The target is a 2-amino-4-hydroxy-6-hydroxymethyldihydropteridine pyrophosphokinase from unclassified Alphaproteobacteria.

Target sequence: MILIAIGSNLPHPVLGTPVEVCLTALETISKRGCEVTGCSRWYRSSPIDATGQPDYVNGMISVQSSLSPPALLRELHKIEAGFGRRRTVPNAARILDLDIIAYHEVISKGDPPPILPHPRMSKRAFVLLPLLDIAPDWVHPDSGIAGSELLEALSNDQVCQPITI

Starting minibinder: MEINKKDVVKAAKKYDKKYGDEGEKFTEEEIEEILEKLQDSGFEFDDEEDLFLLIAVVKVERKLKK

This is the structural model for those sequences.
């Protein structure tokens, strides 16, 4: 199972709200040769450490792809670049974030990128909640810990709730 | 890169040439709408390839609203 996280917290001048950006990104991935086999609910999450930063919209998809992990990462980076970035914020923040969360049972230290599974997935409700929507029996290939156990281990201070669409 | 009408027109024509039989061509009104929204936004792209990808993404988005 290949798992890709989709996230956005800024409106796009042409494409609209973060929800609309995420939905468009999902369909763009599909049209570029990744067959989408599952899609989570969409979640609204609050950034913990960023004063004044807007809430994120987050989701997870599963795909079929013949691309290797590095080739898939390069394709996702191209898609992100097509969504553009805002010049008016420091460091020209991206509108869309796409991350490879897991690539089957592959464990990689990132030589070449990406690191697999994603090194920070185990601590993020905005990854684990949508992941469990589409893969409730998922097991971390390195630790052997179930995704449900990883979620239960999180502190209660992460705000991440399904969006009613 | 800064975005002007010629860049958007060039990207739209490239898209229509590559995928025109699969969907409707970009209208002049659509091109002007995209340009207007981008010029006022403070948005940037690294190169013409990224702008072409945006044009492809816009067609995807418009099909979703169908």
């Amino acid at each position: 199972m290949i798992l890709i996280a989709i996230g956005s917290n800024l409106p796009h001048p042409v494409l609209g709200t973060p929800v609309e950006v995420c939905l468009t990104a999902l369909e763009t991935i599909s049209k570029r040769g990744c067959e989408v086999t599952g899609c989570s609910r969409w979640y609204r999450s609050s950034p913990i450490d960023a004063t004044g930063q807007p809430d994120y919209v987050n989701g997870m998809i599963s795909v079929q792809s013949s691309l290797s992990p590095p080739a898939l990462l390069r394709e996702l980076h191209k898609i992100e670049a097509g969504f553009g970035r805002r010049r008016t914020v420091p460091n020209a923040a991206r509108i869309l974030d796409l991350d490879i969360i897991a690539y089957h049972e592959v464990i990689s230290k990132g030589d070449p990128p990406p690191i697999l599974p994603h090194p920070r997935m185990s601590k993020r409700a905005f990854v684990l909640l949508p992941l469990l929507d589409i893969a409730p029996d998922w097991v971390h290939p390195d630790s052997g810990i179930a995704g449900s156990e990883l979620l239960e281990a999180l502190s209660n201070d992460q705000v991440c709730q399904p969006i009613t669409i | 890169m800064e975005i002007n009408k010629k860049d958007v027109v060039k990207a739209a024509k490239k898209y229509d040439k590559k995928y025109g039989d699969e969907g409707e061509k970009f209208t002049e009104e659509e091109i002007e709408e995209i340009l207007e929204k981008l010029q006022d936004s403070g948005f940037e792209f690294d190169d013409e390839e990224d702008l072409f990808l945006l044009i492809a993404v816009v067609k995807v988005e418009r099909k979703l609203k169908k």

All structures here are computed, and so is every verdict on whether a swap strengthens, weakens or maintains binding; nothing is measured.

The first variant combines V57A and V60I in the binder's third helix, where V57 rests against target L15 and F83, and V60 against target E27 and K31. The pair outperforms the start in silico and becomes the working design. A57 keeps valine's partners, while I60 extends its reach to target T24 and T28. A smaller side chain at 57 and a longer one at 60 may seat the helix better, though neither can be credited alone.

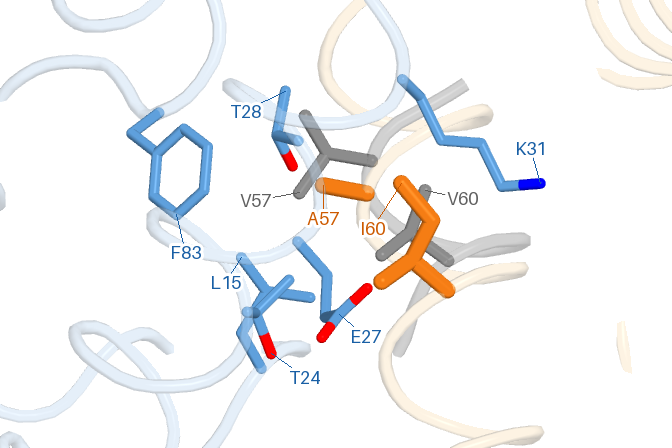
V60I and V57A with target L15, T24, E27, T28, K31 and F83, showing old side chains in gray, new ones in orange and target residues in blue. In every panel, a dashed line is a polar contact in that particular model; the description keeps to bonds found in a majority of the models.

V58A shortens a third-helix valine that only grazes target V14 and L15. The swap is predicted to be harmless, but brings no gain and is not kept. Alanine grazes the same pair, suggesting that valine's extra bulk contributes little.

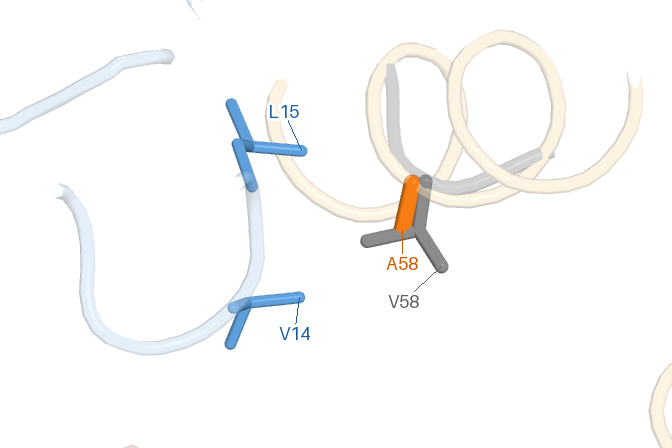
V58A beside target V14 and L15.

L53Y replaces a leucine in the same helix that lies against target R32, K78 and G82. This variant underperforms the working design in silico. Tyrosine retains R32 and K78 but loses G82, perhaps because its rigid ring fits less closely than leucine.

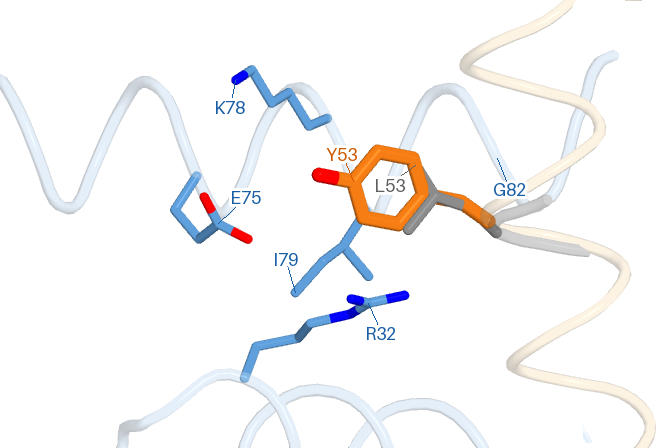
L53Y with target R32, K78 and G82.

Next comes I60T, at the isoleucine spanning target T24, E27, T28 and K31. The prediction is that it harms binding. Threonine reaches only T24 and E27, and binder L53 parts from target R32. A shorter, more polar side chain probably covers this target helix less well.

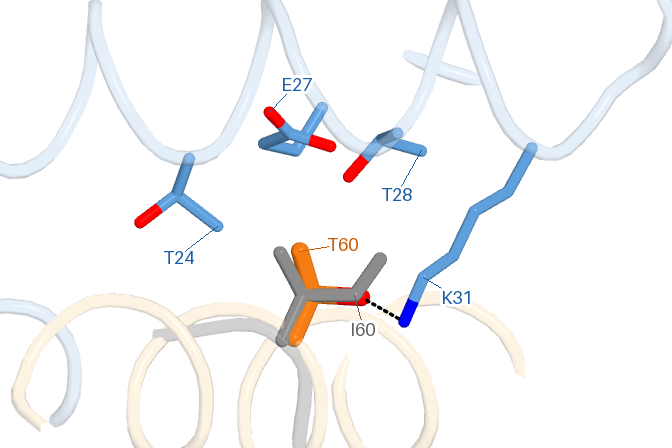
I60T against target T24, E27, T28 and K31.

In the loop before the binder's third helix, F43L replaces a ring that touches target H12, P13, I95 and the stretch from F83 to R86. The swap is predicted to be helpful and joins the working design. Leucine touches less, keeping P13, G84, R85 and I95, so the contacts do not explain the gain. It may simply fit between the target's loops more easily.

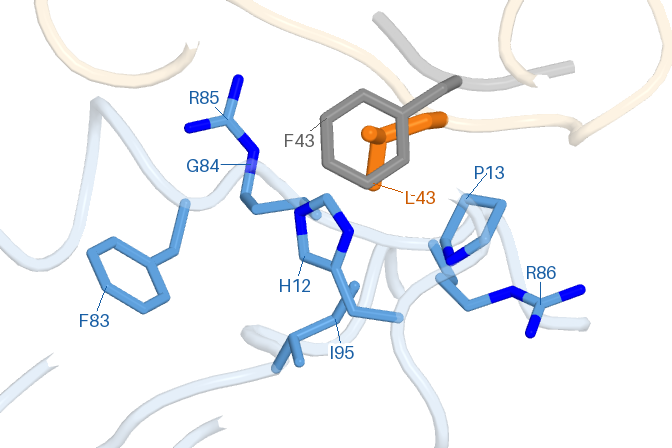
F43L among target H12, P13, G84, R85 and I95.

L54H and I60H put histidines in the third helix, where L54 meets target H12 and L15, and I60 covers target T24, E27, T28 and K31. In silico, the variant underperforms by a wide margin. Its placement on the target is too uncertain to describe contacts. Polar rings plausibly disrupt hydrophobic packing, but either swap could be responsible.

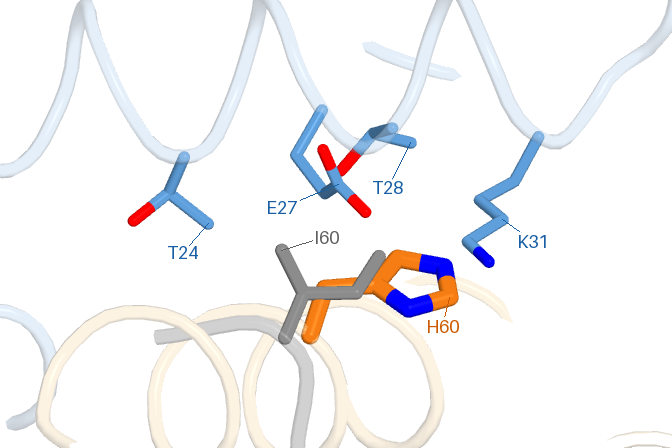
I60H with target T24, E27, T28 and K31.

Another third-helix variant pairs D50S with V58I; D50 sits against target A81, and V58 skims target V14 and L15. Together they are predicted to be harmful. S50 still meets A81 and I58 settles onto V14, but binder L43 loses target R85. Removing a negative charge near this basic part of the target may matter, although the effects cannot be separated.

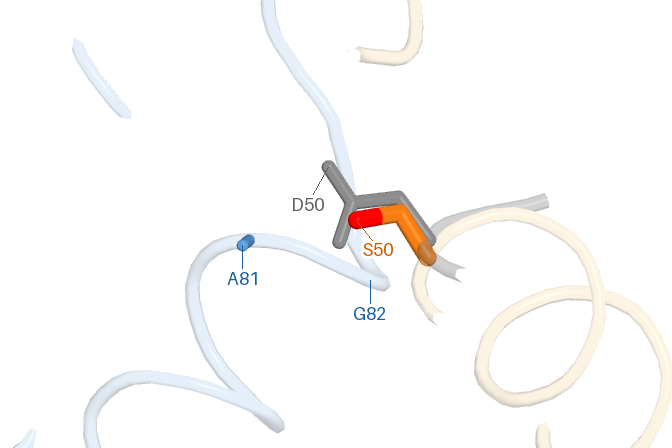
D50S near target A81 and G82.

A57E introduces a charge where the binder's alanine nestles against target L15 and F83. It underperforms severely in silico. Glutamate touches G82 and F83 but leaves L15, and binder L53 loses target R32. This snug, hydrophobic spot seems ill suited to a long acidic side chain.

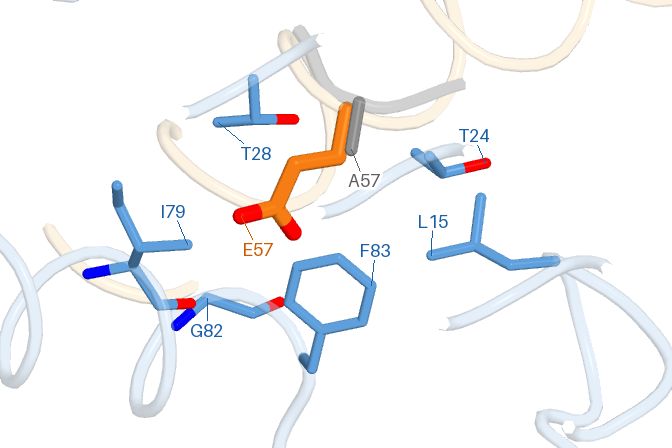
A57E amid target L15, G82 and F83.

S41A and D50K alter a loop serine touching target P13 and the aspartate beside target A81. The predicted harm is large. Both new residues keep those partners, yet binder L43 slips off target G84 and R85. Lysine may be unwelcome near the target's K78 and R85, or the loop may miss its serine.

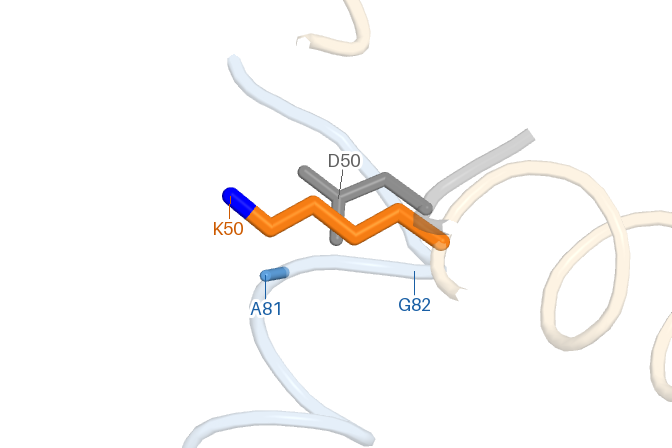
D50K near target A81 and G82.

E61N neutralizes a third-helix glutamate that contacts target L15 and lies near the like-charged target E20. The variant outperforms the working design in silico and takes its place. Asparagine packs with target L15 and T24, hydrogen bonding to the L15 backbone and to T24. Binder L43 also gains target H12, and binder L53 gains target I79 and F83. Trading repulsion for hydrogen bonds is the likely benefit.

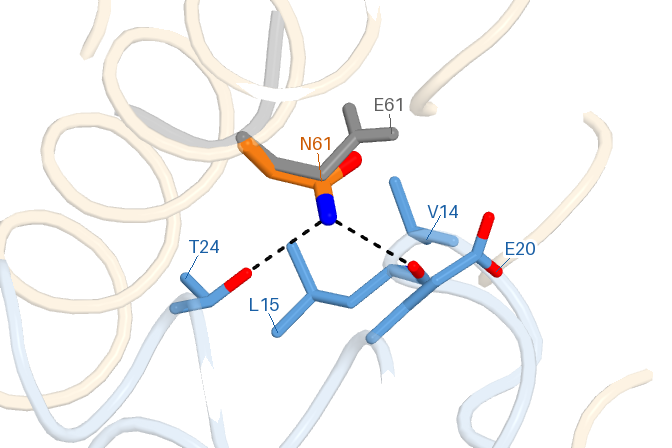
E61N with target L15, E20 and T24.

E44D and L54V each shorten a side chain. In the binder's loop, E44 forms a backbone hydrogen bond with target R85 and a salt bridge with target R87, while L54 leans on target H12 and L15. The combination is predicted to be harmful. D44 keeps the backbone bond but not the salt bridge, and V54 merely brushes target H12 and G82. Lost reach at either position could account for the result.

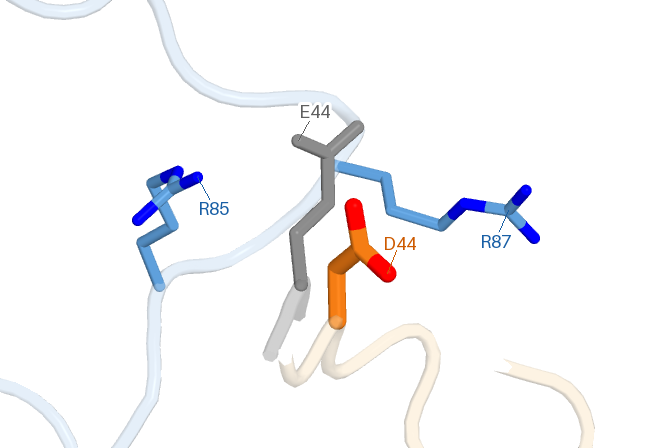
E44D beside target R85 and R87.

A57E returns, now with N61 present, again replacing the alanine against target L15 and F83. It falls far short of the working design in silico. Glutamate holds only F83, while binder L43 loses target H12 and binder L53 loses target I79. Since the nearby E61 is gone, the trouble probably lies in the site itself rather than in repulsion between binder glutamates.

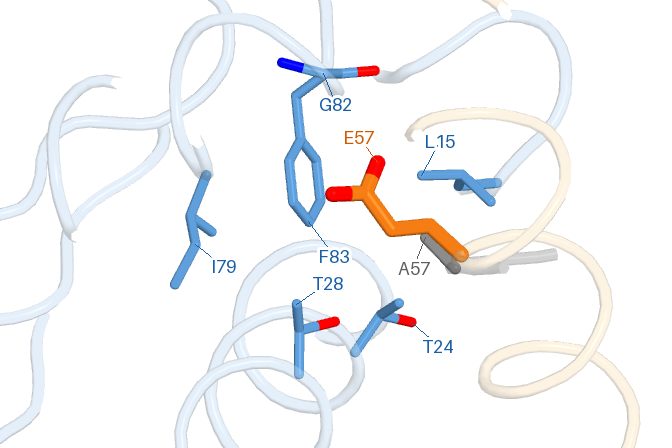
A57E with target L15 and F83.

A11V and L35A fall in the binder's first and second helices, at residues with no lasting target contact. They are predicted to be harmless, and the working design stays as it is. Neither new side chain engages the target, which likely explains the indifference, although binder I34 picks up target V14.

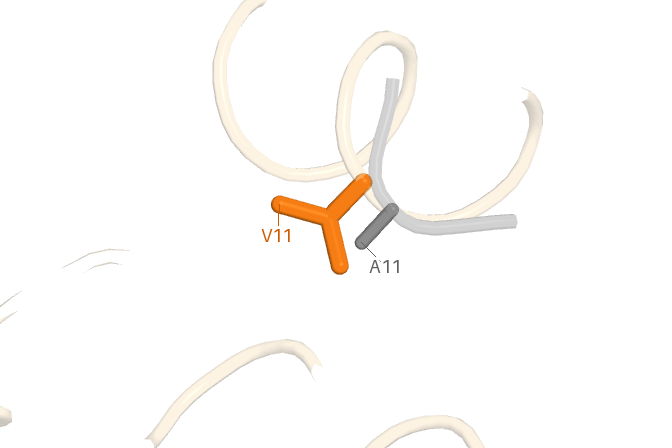
A11V, with no target residue close enough to draw.

L54S and L64K replace third-helix leucines, the former against target H12 and L15, the latter against target L23. The pair is predicted to be very harmful. S54 makes a backbone hydrogen bond with target G82 and K64 a salt bridge with target E27, but the leucines' contacts vanish, and binder L53 loses target I79 and G82. The new polar bonds apparently cannot repay the lost packing.

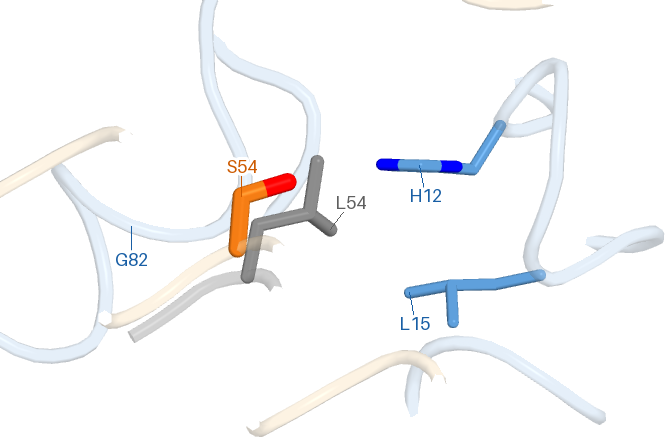
L54S with target H12, L15 and G82.

L43R and E44P change the binder's loop, where L43 touches target H12, P13 and R85, and E44 bonds to target R85 and R87. This variant underperforms badly in silico. R43 hardly reaches R85, P44 makes no stable contact, and binder F45 leaves target G84. Arginine brings positive charge to an arginine-rich loop, and proline has neither a backbone NH nor an acidic group, so both are plausible causes.

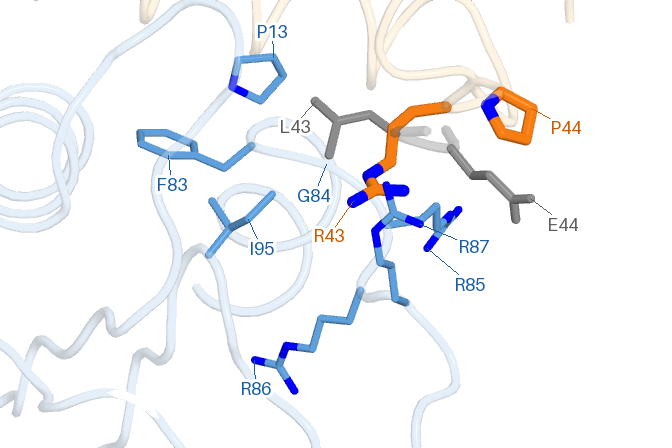
L43R and E44P facing target P13, G84, R85, R86 and R87.

Q39E adds a charge at a second-helix residue that makes no regular contact with the target. It performs on a par with the working design in silico and is not adopted. Glutamate likewise stays clear of the target, and binder L43 loses target H12 at no evident cost.

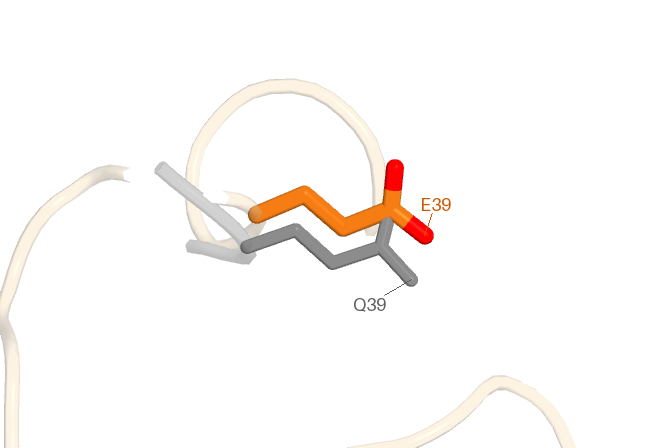
Q39E, with no target residue near enough to show.

L35A, on its own this time, trims the second-helix leucine that lies outside the interface. The prediction is again harmless, and the swap is left out. Alanine finds no partner either, and new contacts from binder I34 and V58 to target V14 bring no clear benefit.

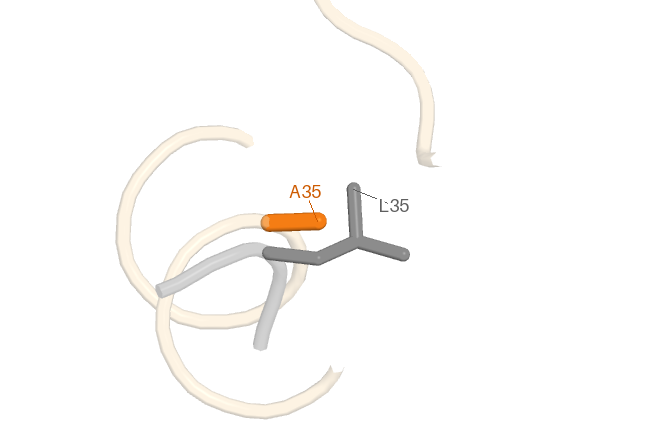
L35A, with no target residue within drawing range.

L54M and L64D revisit the binder leucines that meet target H12 and L15, and target L23, respectively. The variant underperforms in silico. M54 preserves leucine's partners and adds target F83 and a backbone hydrogen bond with target G82, whereas D64 makes no lasting contact. Losing L23 and placing an acid near target E27 seems the likelier cause, but methionine is not tested alone.

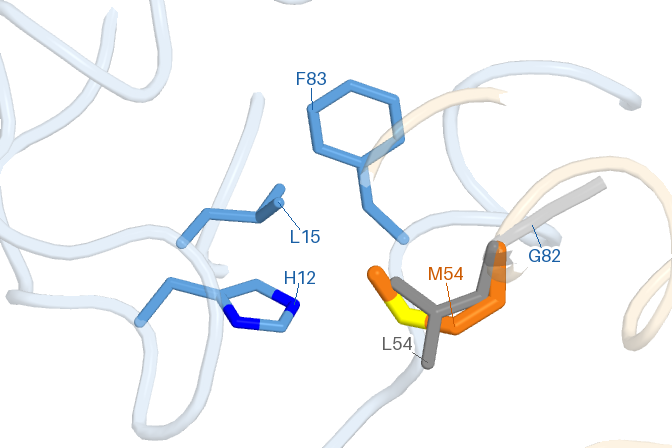
L54M among target H12, L15, G82 and F83.

The best design overall carries F43L, V57A, V60I and E61N. It far outperforms the start in silico, and its interface is predicted with confidence.

Final sequence: MEINKKDVVKAAKKYDKKYGDEGEKFTEEEIEEILEKLQDSGLEFDDEEDLFLLIAAVKINRKLKK

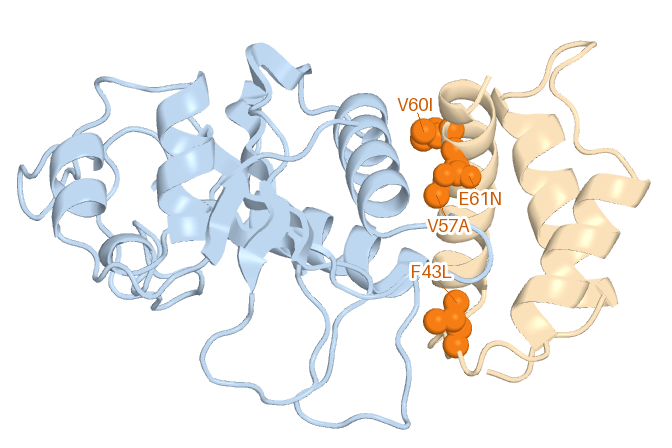
The whole final complex, with the target in pale blue, the binder in pale orange and side chains that differ from the start as orange spheres.

For this target, the predictions favor a binder helix with a closely fitted, mostly hydrophobic face. That means leucine rather than tyrosine at 53, against target I79, G82 and F83; a small nonpolar residue at 57, against target L15 and F83; and isoleucine rather than threonine at 60, across target T24, E27, T28 and K31. Position 61 does better with neutral asparagine, hydrogen bonding to target L15 and T24, than with an acid near target E20, which binder K65 meets in a salt bridge.

In the binder's loop, the predictions favor leucine over phenylalanine at 43, beside target P13. They also support keeping E44 for target R85 and R87, along with D50, L54 and L64 in the helix, though these four are changed only in paired swaps. Binder K37 and L38 add packing on target V14, while the swaps at 11, 35 and 39 matter little. The clearest thing to avoid is glutamate at 57. The paired swaps also warn against polar replacements for the interface leucines, proline at 44 and positive charge facing the target's arginine-rich loop.